Engineer: The target is the Ubiquitin 3 binding protein But2 C-terminal domain-containing protein from Neolecta irregularis: MAVASPTATPANTNIIYPVLVPLDERNADSNLFGASGSNGLIASSNGNDRVYTLASFDIDKTKTQCTLKFVITENPGQPGPGLFGDNLRFDVWAYQDFDSKTVTWNNQGPRGDYYGRIYVIRNAESSQIHFQCASSSISLLLMPVDNDVIGWVEQVQPLVGLIMTQAQE

The starting nanobody, numbered sequentially along its chain, is: QVQLVESGGGLVQAGGSLRLSCAASGSIFEDSNFGWYRQAPGKQRELVAAILFTDALHYADSVKGRFTLSRDNAKNTVYLQMNSLKPEDTAVYYCNVSTFREYWGQGTQVTVSS

Structure prediction before any mutation:
């Protein structure tokens, strides 16, 4: 049975963008929110000089289905989107709420439960992490895998970076 | 638009040294990740050394202790000093700058003979 396209909320109205704050072991007392909290950086050099990224999403508490993914949108005829590194992947952990303007490597809190690994794929959607959500915000800790580096800048037009989507059911 | 100009590649005997340079047009180091990548025939491109936008340094395990990355902000140039070169270091070396967009140099060949 074919159903006429429902009058669904456009996908962009359900996309939630994070505030990102890198935590850098080599700049352990510095807050790295930067100009706008849009810079992601996750790195390790042989288990040292580690950089984590904290992500905070303001979400709709009335929607209980949350999906985390990483999107790369093509930029035809131009240099590609700024996605730095090789072995483009990172681990995602639950994290408590944090103040984006004051958190540092040295005052970071403990990580929570492991949510999974995101593998970033150019020209395709990443792997996805699905979970139940029922609060007005979600905070995540993003950690390097092995000796990997991944860096990016969150962009809305075109869409590049870490996003969250929500659904009612 | 950003243009990257690499130099310093060549042929060298094992145990020798080379210094690669990557000069960038304009001032692009603020909030940028800068990296040297290499690609040997039949292999995937790999990140060799990087200056991250936080000023953190990263080196691949295979080059740590032998390669040194440095930056001259006044000249908008990044250098890769490669010492104790091995035949396994033979590759095309590419300079990359990534911020909002990624930019690549055209590559410079490094060949290490035994």
């Amino acid at each position: 049975m074919a159903v006429a396209s429902p009058t669904a909320t456009p996908a962009n109205t359900n996309i939630i963008y994070p505030v990102l704050v890198p935590l850098d072991e080599r700049n352990a007392d510095s807050n790295l929110f930067g100009a706008s909290g849009s810079n992601g950086l996750i790195a390790s050099s042989n288990g040292n000089d580690r950089v984590y990224t904290l992500a905070s999403f303001d979400i709709d508490k009335t929607k209980t289905q949350c999906t985390l993914k990483f999107v790369i949108t093509e930029n035809p005829g131009q240099p590609g989107p700024g996605l730095f590194g090789d072995n483009l992947r990172f681990d995602v952990w639950a994290y408590q709420d944090f103040d984006s303007k004051t958190v540092t490597w040295n005052n970071q809190g403990p990580r929570g439960d492991y949510y999974g690994r995101i593998y970033v794929i150019r020209n395709a959607e990443s792997s996805q992490i699905h979970f139940q959500c029922a609060s007005s915000s979600i905070s995540l800790l993003l950690m390097p895998v092995d000796n990997d580096v991944i860096g990016w800048v969150e962009q809305v037009q075109p869409l590049v970076g870490l996003i969250m989507t929500q659904a009612q059911e | 638009q950003v243009q990257l100009v690499e130099s310093g590649g060549g042929l060298v005997q094992a145990g020798g040294s080379l210094r690669l340079s990557c000069a960038a047009s304009g001032s692009i180091f603020e909030d940028s990740n800068f990296g040297w990548y290499r690609q040997a025939p039949g292999k995937q491109r790999e990140l060799v050394a990087a200056i991250l936008f936080t000023d953190a340094l990263h080196y691949a395990d295979s080059v740590k202790g032998r390669f040194t990355l440095s930056r001259d902000n006044a000249k908008n140039t990044v250098y890769l000093q490669m010492n104790s070169l091995k035949p396994e270091d033979t590759a095309v070396y590419y300079c990359n700058v990534s911020t909002f967009r990624e930019y690549w140099g055209q590559g410079t060949q490094v060949t290490v003979s035994s």

Analyst: All structures and binding effects here come from prediction, not measurement.

Engineer: Predict the consequence of H58N for target engagement.

Analyst: Probably much weaker engagement. In CDR2, H58 hydrogen-bonds to the target's S44 backbone and rests against its N147 and V149. The smaller asparagine only grazes N147, suggesting that the ring supplies useful reach and surface. The starting design remains the incumbent.

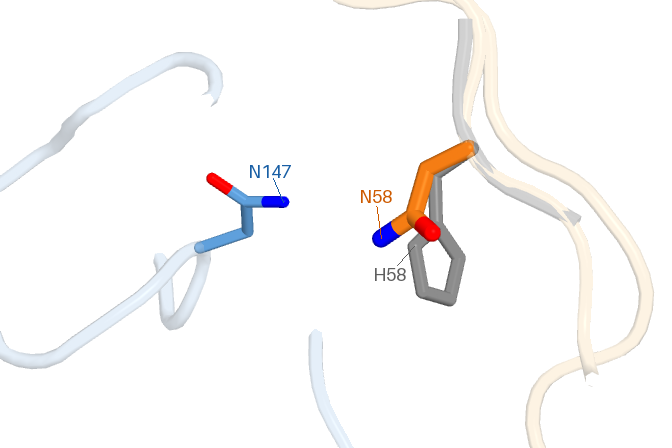
H58N near target N147, with the old binder laid onto the new pose, the old side chain gray, the new orange and target residues blue. Only one of the repeated predictions is pictured each time, with dashes for its possible hydrogen bonds; the description keeps to bonds found in a majority of the models.

Engineer: True or false: N33Y+L52A would outperform the incumbent.

Analyst: False, it is predicted to underperform badly. In CDR1, tyrosine keeps N33's contact with target F84, reaches G151 and hydrogen-bonds to the G40 and W152 backbones. But shortening CDR2's L52 leaves it touching target L41 without F84, and framework L47 loses its hold on target D86 and V149. Either mutation could be responsible.

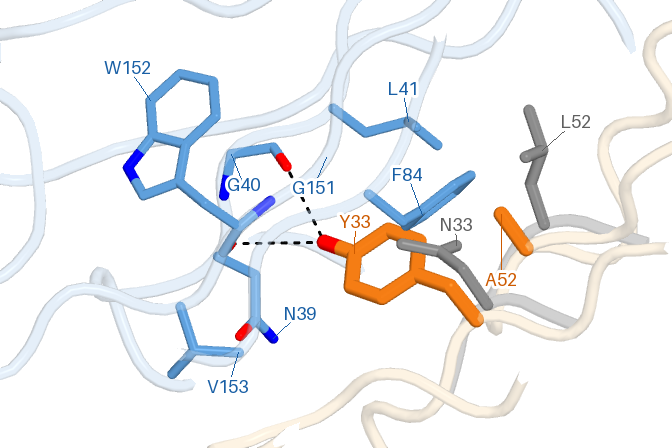
N33Y+L52A among target G40, L41, F84, G151 and W152.

Engineer: Does N33M+L57M give better affinity than the incumbent has?

Analyst: No, poorer predicted affinity. Methionine 33 adds target G151 to its F84 contact, while CDR2 position 57 stays marginal. Binder L52 loses target F84, so the longer residue at 33 may displace a useful neighbour, though neither mutation is isolated.

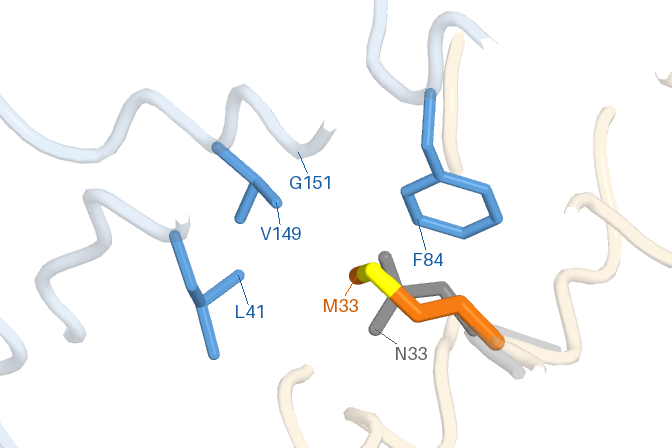
N33M beside target L41, F84, V149 and G151.

Engineer: Is complex formation favoured or disfavoured by T54D+T99R?

Analyst: Strongly disfavoured in the model. CDR2's T54 hydrogen-bonds to target D24 and, through its backbone, to N27. Aspartate loses both bonds and puts a negative charge beside D24, making repulsion a plausible cause. CDR3 position 99 only skims the target with either residue, but cannot be cleared.

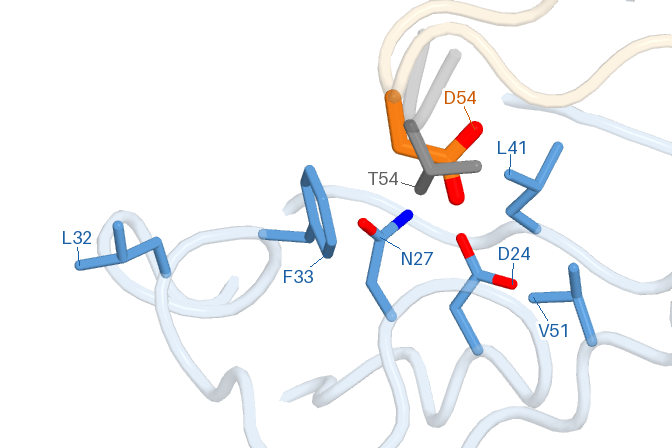
T54D near target D24 and N27.

Engineer: Is the N33F variant predicted to bind more strongly?

Analyst: No, it appears to bind far more weakly. The new ring touches target L41 as well as F84, but the pose shifts, and binder E102 loses its backbone hydrogen bond with target G80. Binder H58 and R101 also lose contacts. This single mutation suggests that bulk at 33 disturbs the wider fit.

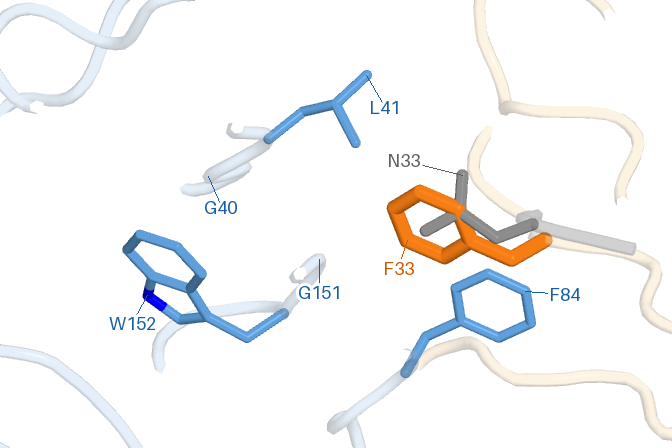
N33F beside target L41 and F84.

Engineer: Does F53T bind more tightly or more loosely than the incumbent?

Analyst: Far more loosely, by prediction. CDR2's F53 lies against target N39 and L41, whereas the threonine variant cannot be placed reliably. A small polar side chain presumably cannot replace that broad nonpolar surface.

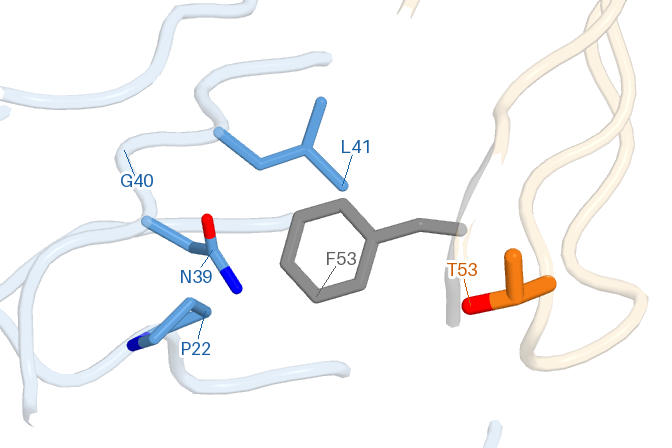
F53T laid onto the earlier design's pose, near target P22, N39 and L41.

Engineer: Predict the consequence of L57F+R101L for engagement.

Analyst: Probably stronger engagement, and this becomes the incumbent. Position 57 goes from glancing contacts to none that persist, and CDR3's L101 touches target P79 just as arginine did, so that contact seems not to need a charge. Binder F53 gains target P22. These small differences don't explain the improvement or show which mutation earns it.

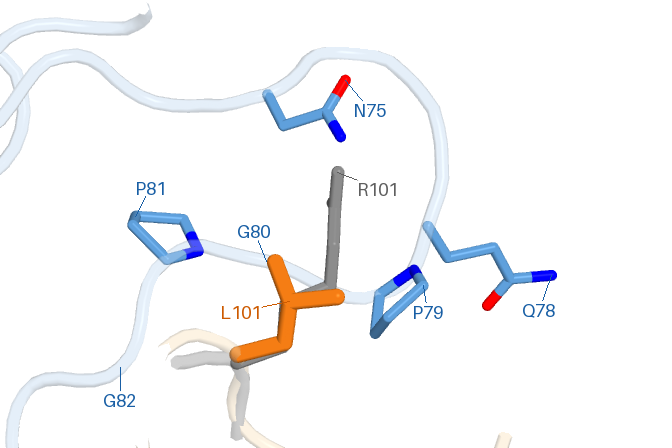
R101L near target Q78, P79 and G80.

Engineer: True or false: F34I+G35F would outperform the incumbent.

Analyst: False, it should fall far short. Both original CDR1 residues only brush target F84, and the variant has no dependable pose. A ring replacing glycine might crowd the site, or the pair might disturb the nanobody's fold; the contacts cannot say.

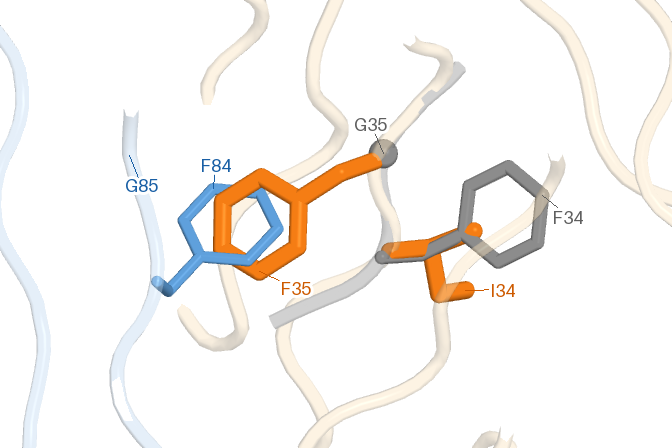
F34I+G35F laid onto the earlier design's pose, near target F84 and G85.

Engineer: Does A50L give better affinity?

Analyst: No, much poorer predicted affinity. CDR2's A50 sits directly against target F84, and with leucine the model finds no trustworthy placement. Alanine probably leaves room for the target's ring that a branched side chain takes away.

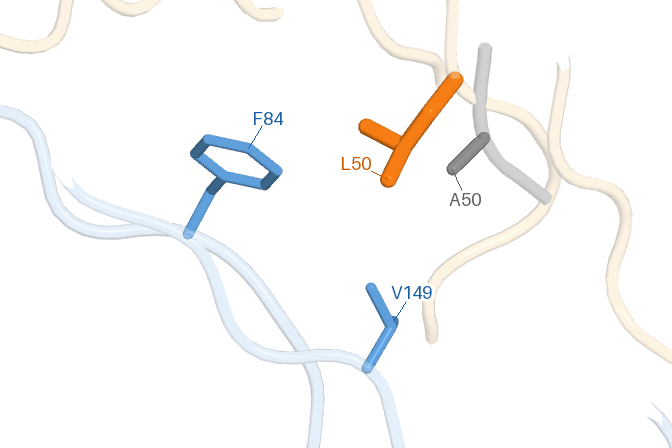
A50L beside target F84 and V149.

Engineer: Is complex formation favoured or disfavoured by T54N+F100Y?

Analyst: Heavily disfavoured, as computed. Asparagine 54 keeps the hydrogen bond to target D24 but loses the one to N27. In CDR3, F100 had backbone bonds to target G82 and Q155 and lay against V153; tyrosine meets S36 instead. The pose shifts, and framework Y37 and L47 lose their bonds to target G85 and D86. Two conservative mutations can together unsettle distant contacts.

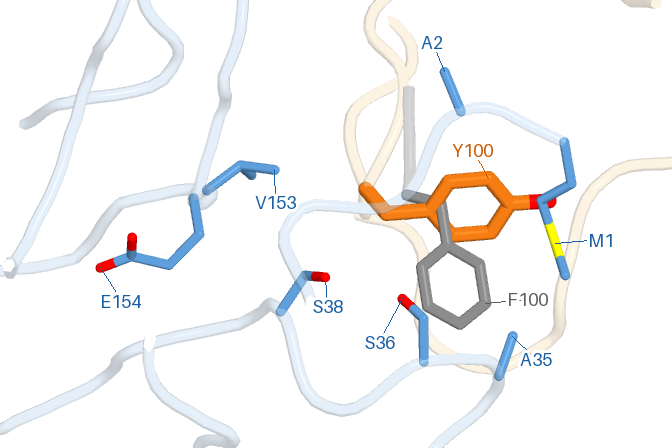
F100Y near target A35, S36 and V153, with the old binder laid onto the new pose.

Engineer: Is the A56Y variant predicted to bind more strongly?

Analyst: Yes, it appears to, and it joins L57F+R101L in the incumbent. CDR2's A56 had no lasting contact. Tyrosine hydrogen-bonds to target R26 and leans on L41 and V51, its polar tip and ring suiting this mixed surface. The pose shifts: binder N33 gains a bond to the target's G80 backbone and binder D31 reaches P79, while framework L47 releases target D86 and V149. The benefit may come from both the tyrosine and the new seating.

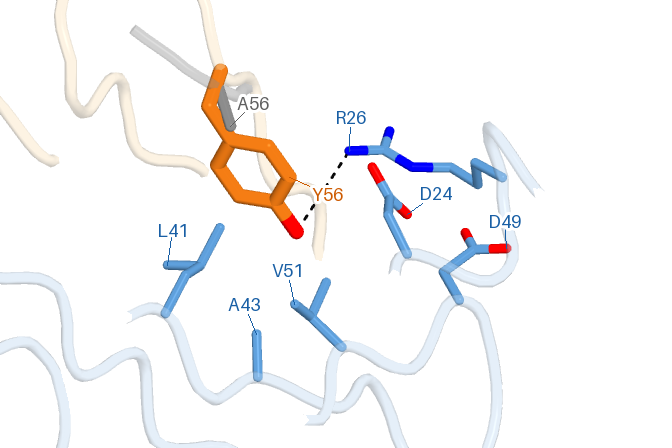
A56Y among target R26, L41 and V51, with the old binder laid onto the new pose.

Engineer: Does N33M+N96H bind more tightly or more loosely than the incumbent?

Analyst: Much more loosely, in the prediction. Methionine reaches target G151 and W152 but gives up asparagine's hydrogen bond to G80. CDR3's H96 presses closer to target F84, while binder L52 loses G82 and V149. Although the mutations are confounded, this fits the earlier trouble with enlarging position 33.

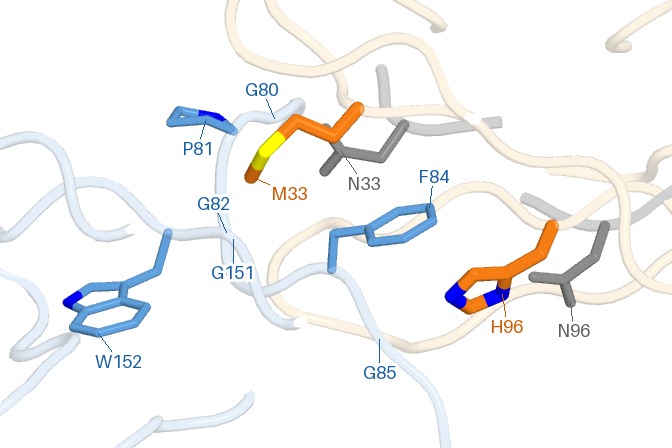
N33M+N96H near target G80, F84, G151 and W152.

Engineer: Predict the consequence of S98L+L101D for engagement.

Analyst: Probably far weaker engagement. CDR3's S98 hydrogen-bonds to target R122 and the P81 and L83 backbones. Leucine still touches G82 and F84 but has no hydroxyl, and those bonds disappear. Meanwhile, aspartate 101 brings a like charge close to target E74. Both could hurt.

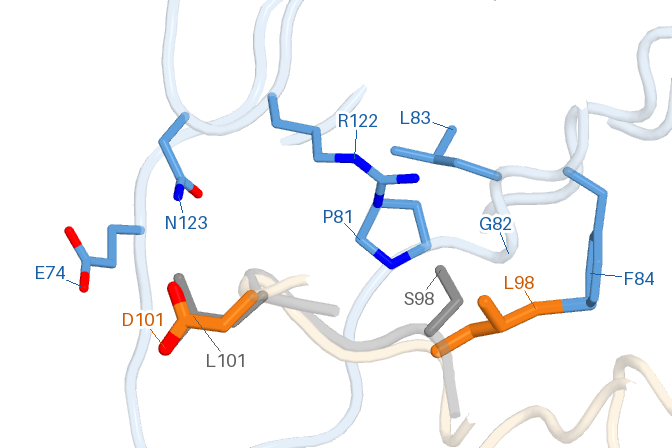
S98L+L101D near target E74, P81, L83 and R122.

Engineer: True or false: D31S would outperform the incumbent.

Analyst: False, the two are predicted roughly to tie. Serine loosens this CDR1 position's contact with target P79, while binder N33 gains a bond to the target's P81 backbone. The negative charge seems dispensable, but the incumbent keeps D31.

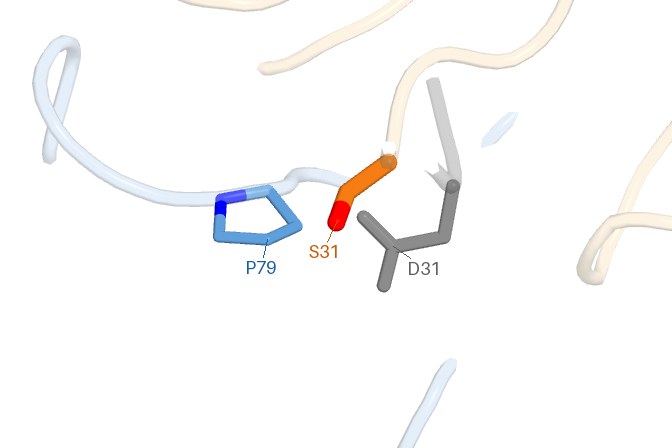
D31S beside target P79.

Engineer: Does D31R+F100L give better affinity?

Analyst: No, far poorer modelled affinity. Arginine 31 loses target P79. In the incumbent's pose, F100 nestles among target I72 to N75, Q78, G80, P81 and V160, with a backbone bond to N123. Leucine merely skirts P81, G82 and Q155. Losing that pocket is the likelier cause, though arginine may contribute.

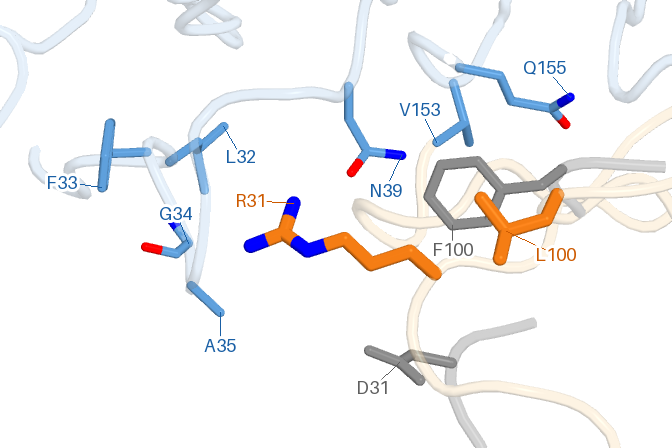
D31R+F100L near target F33, N39, V153 and Q155, with the old binder laid onto the new pose.

Engineer: Is complex formation favoured or disfavoured by N96S?

Analyst: Neither; it is predicted to be about the same. Both small polar residues only graze target F84. Binder E102 loses its salt bridge with target R122 at no apparent net cost. The incumbent stands.

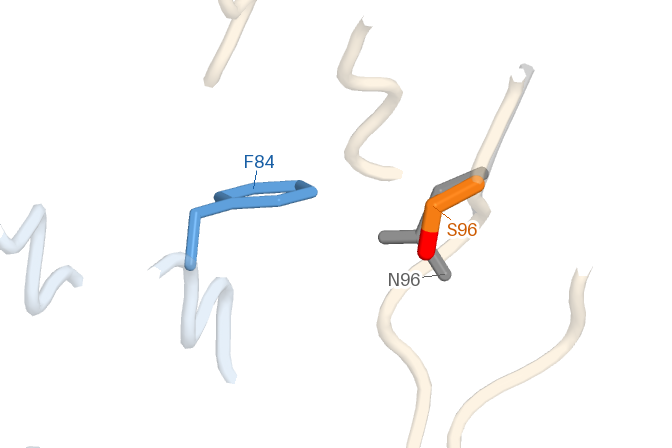
N96S beside target F84.

Engineer: Is the F29Y variant predicted to bind more strongly?

Analyst: No, it appears comparable. Either ring at this CDR1 position lies along target G77, Q78 and P79. Tyrosine adds a hydrogen bond to the P76 backbone, which may only repay the hydroxyl's lost bonds to water. F29 stays.

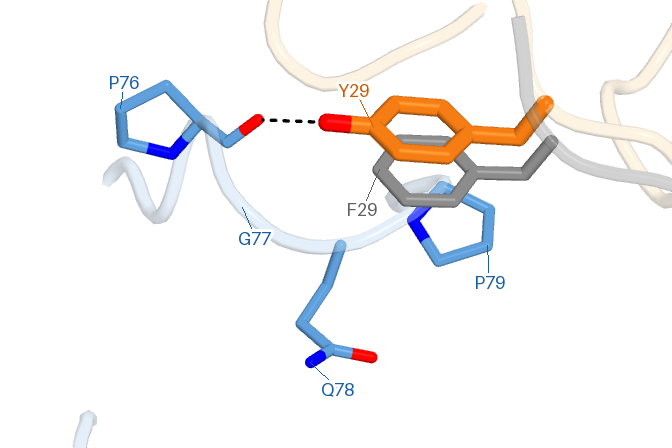
F29Y along target P76, G77, Q78 and P79.

Engineer: Which design is best overall?

Analyst: A56Y+L57F+R101L, predicted to bind far better than the start, with a confidently modelled interface: QVQLVESGGGLVQAGGSLRLSCAASGSIFEDSNFGWYRQAPGKQRELVAAILFTDYFHYADSVKGRFTLSRDNAKNTVYLQMNSLKPEDTAVYYCNVSTFLEYWGQGTQVTVSS

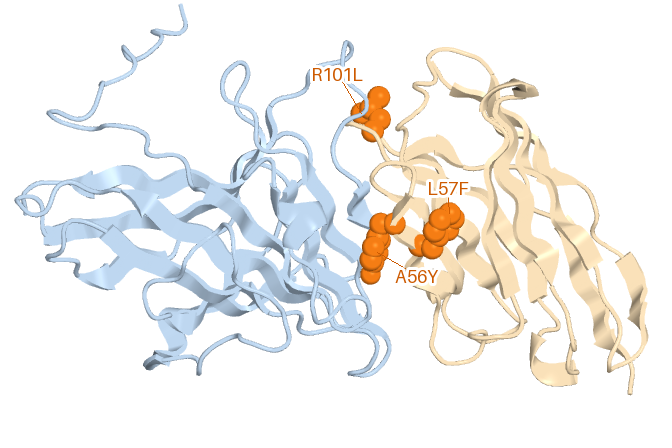
The final complex, with the target pale blue, the binder pale orange and side chains differing from the start as orange spheres.

Engineer: What does this target want from a binder?

Analyst: The predictions favour a close fit around target F84, supplied by binder N33, Y37, L47, A50, L52 and S98. Keep alanine at 50, and small polar residues at 33 and 98 that can hydrogen-bond to the target's backbone between G80 and L83.

They also favour rings at the binder's other anchors: F53 against target N39, L41 and W152, Y56 spanning R26, L41 and V51, H58 against V149, and F100 in the pocket around I72 and P81. Framework R45 and K64 add modelled salt bridges to target D86 and D49. Binder positions 29, 31 and 96 tolerate the modest substitutions tried singly.

Avoid extra bulk at binder 33 and 50, and small replacements at 53 and 58. On the less certain evidence of paired mutations, keep G35 and F100, and avoid acidic side chains facing target D24 or E74.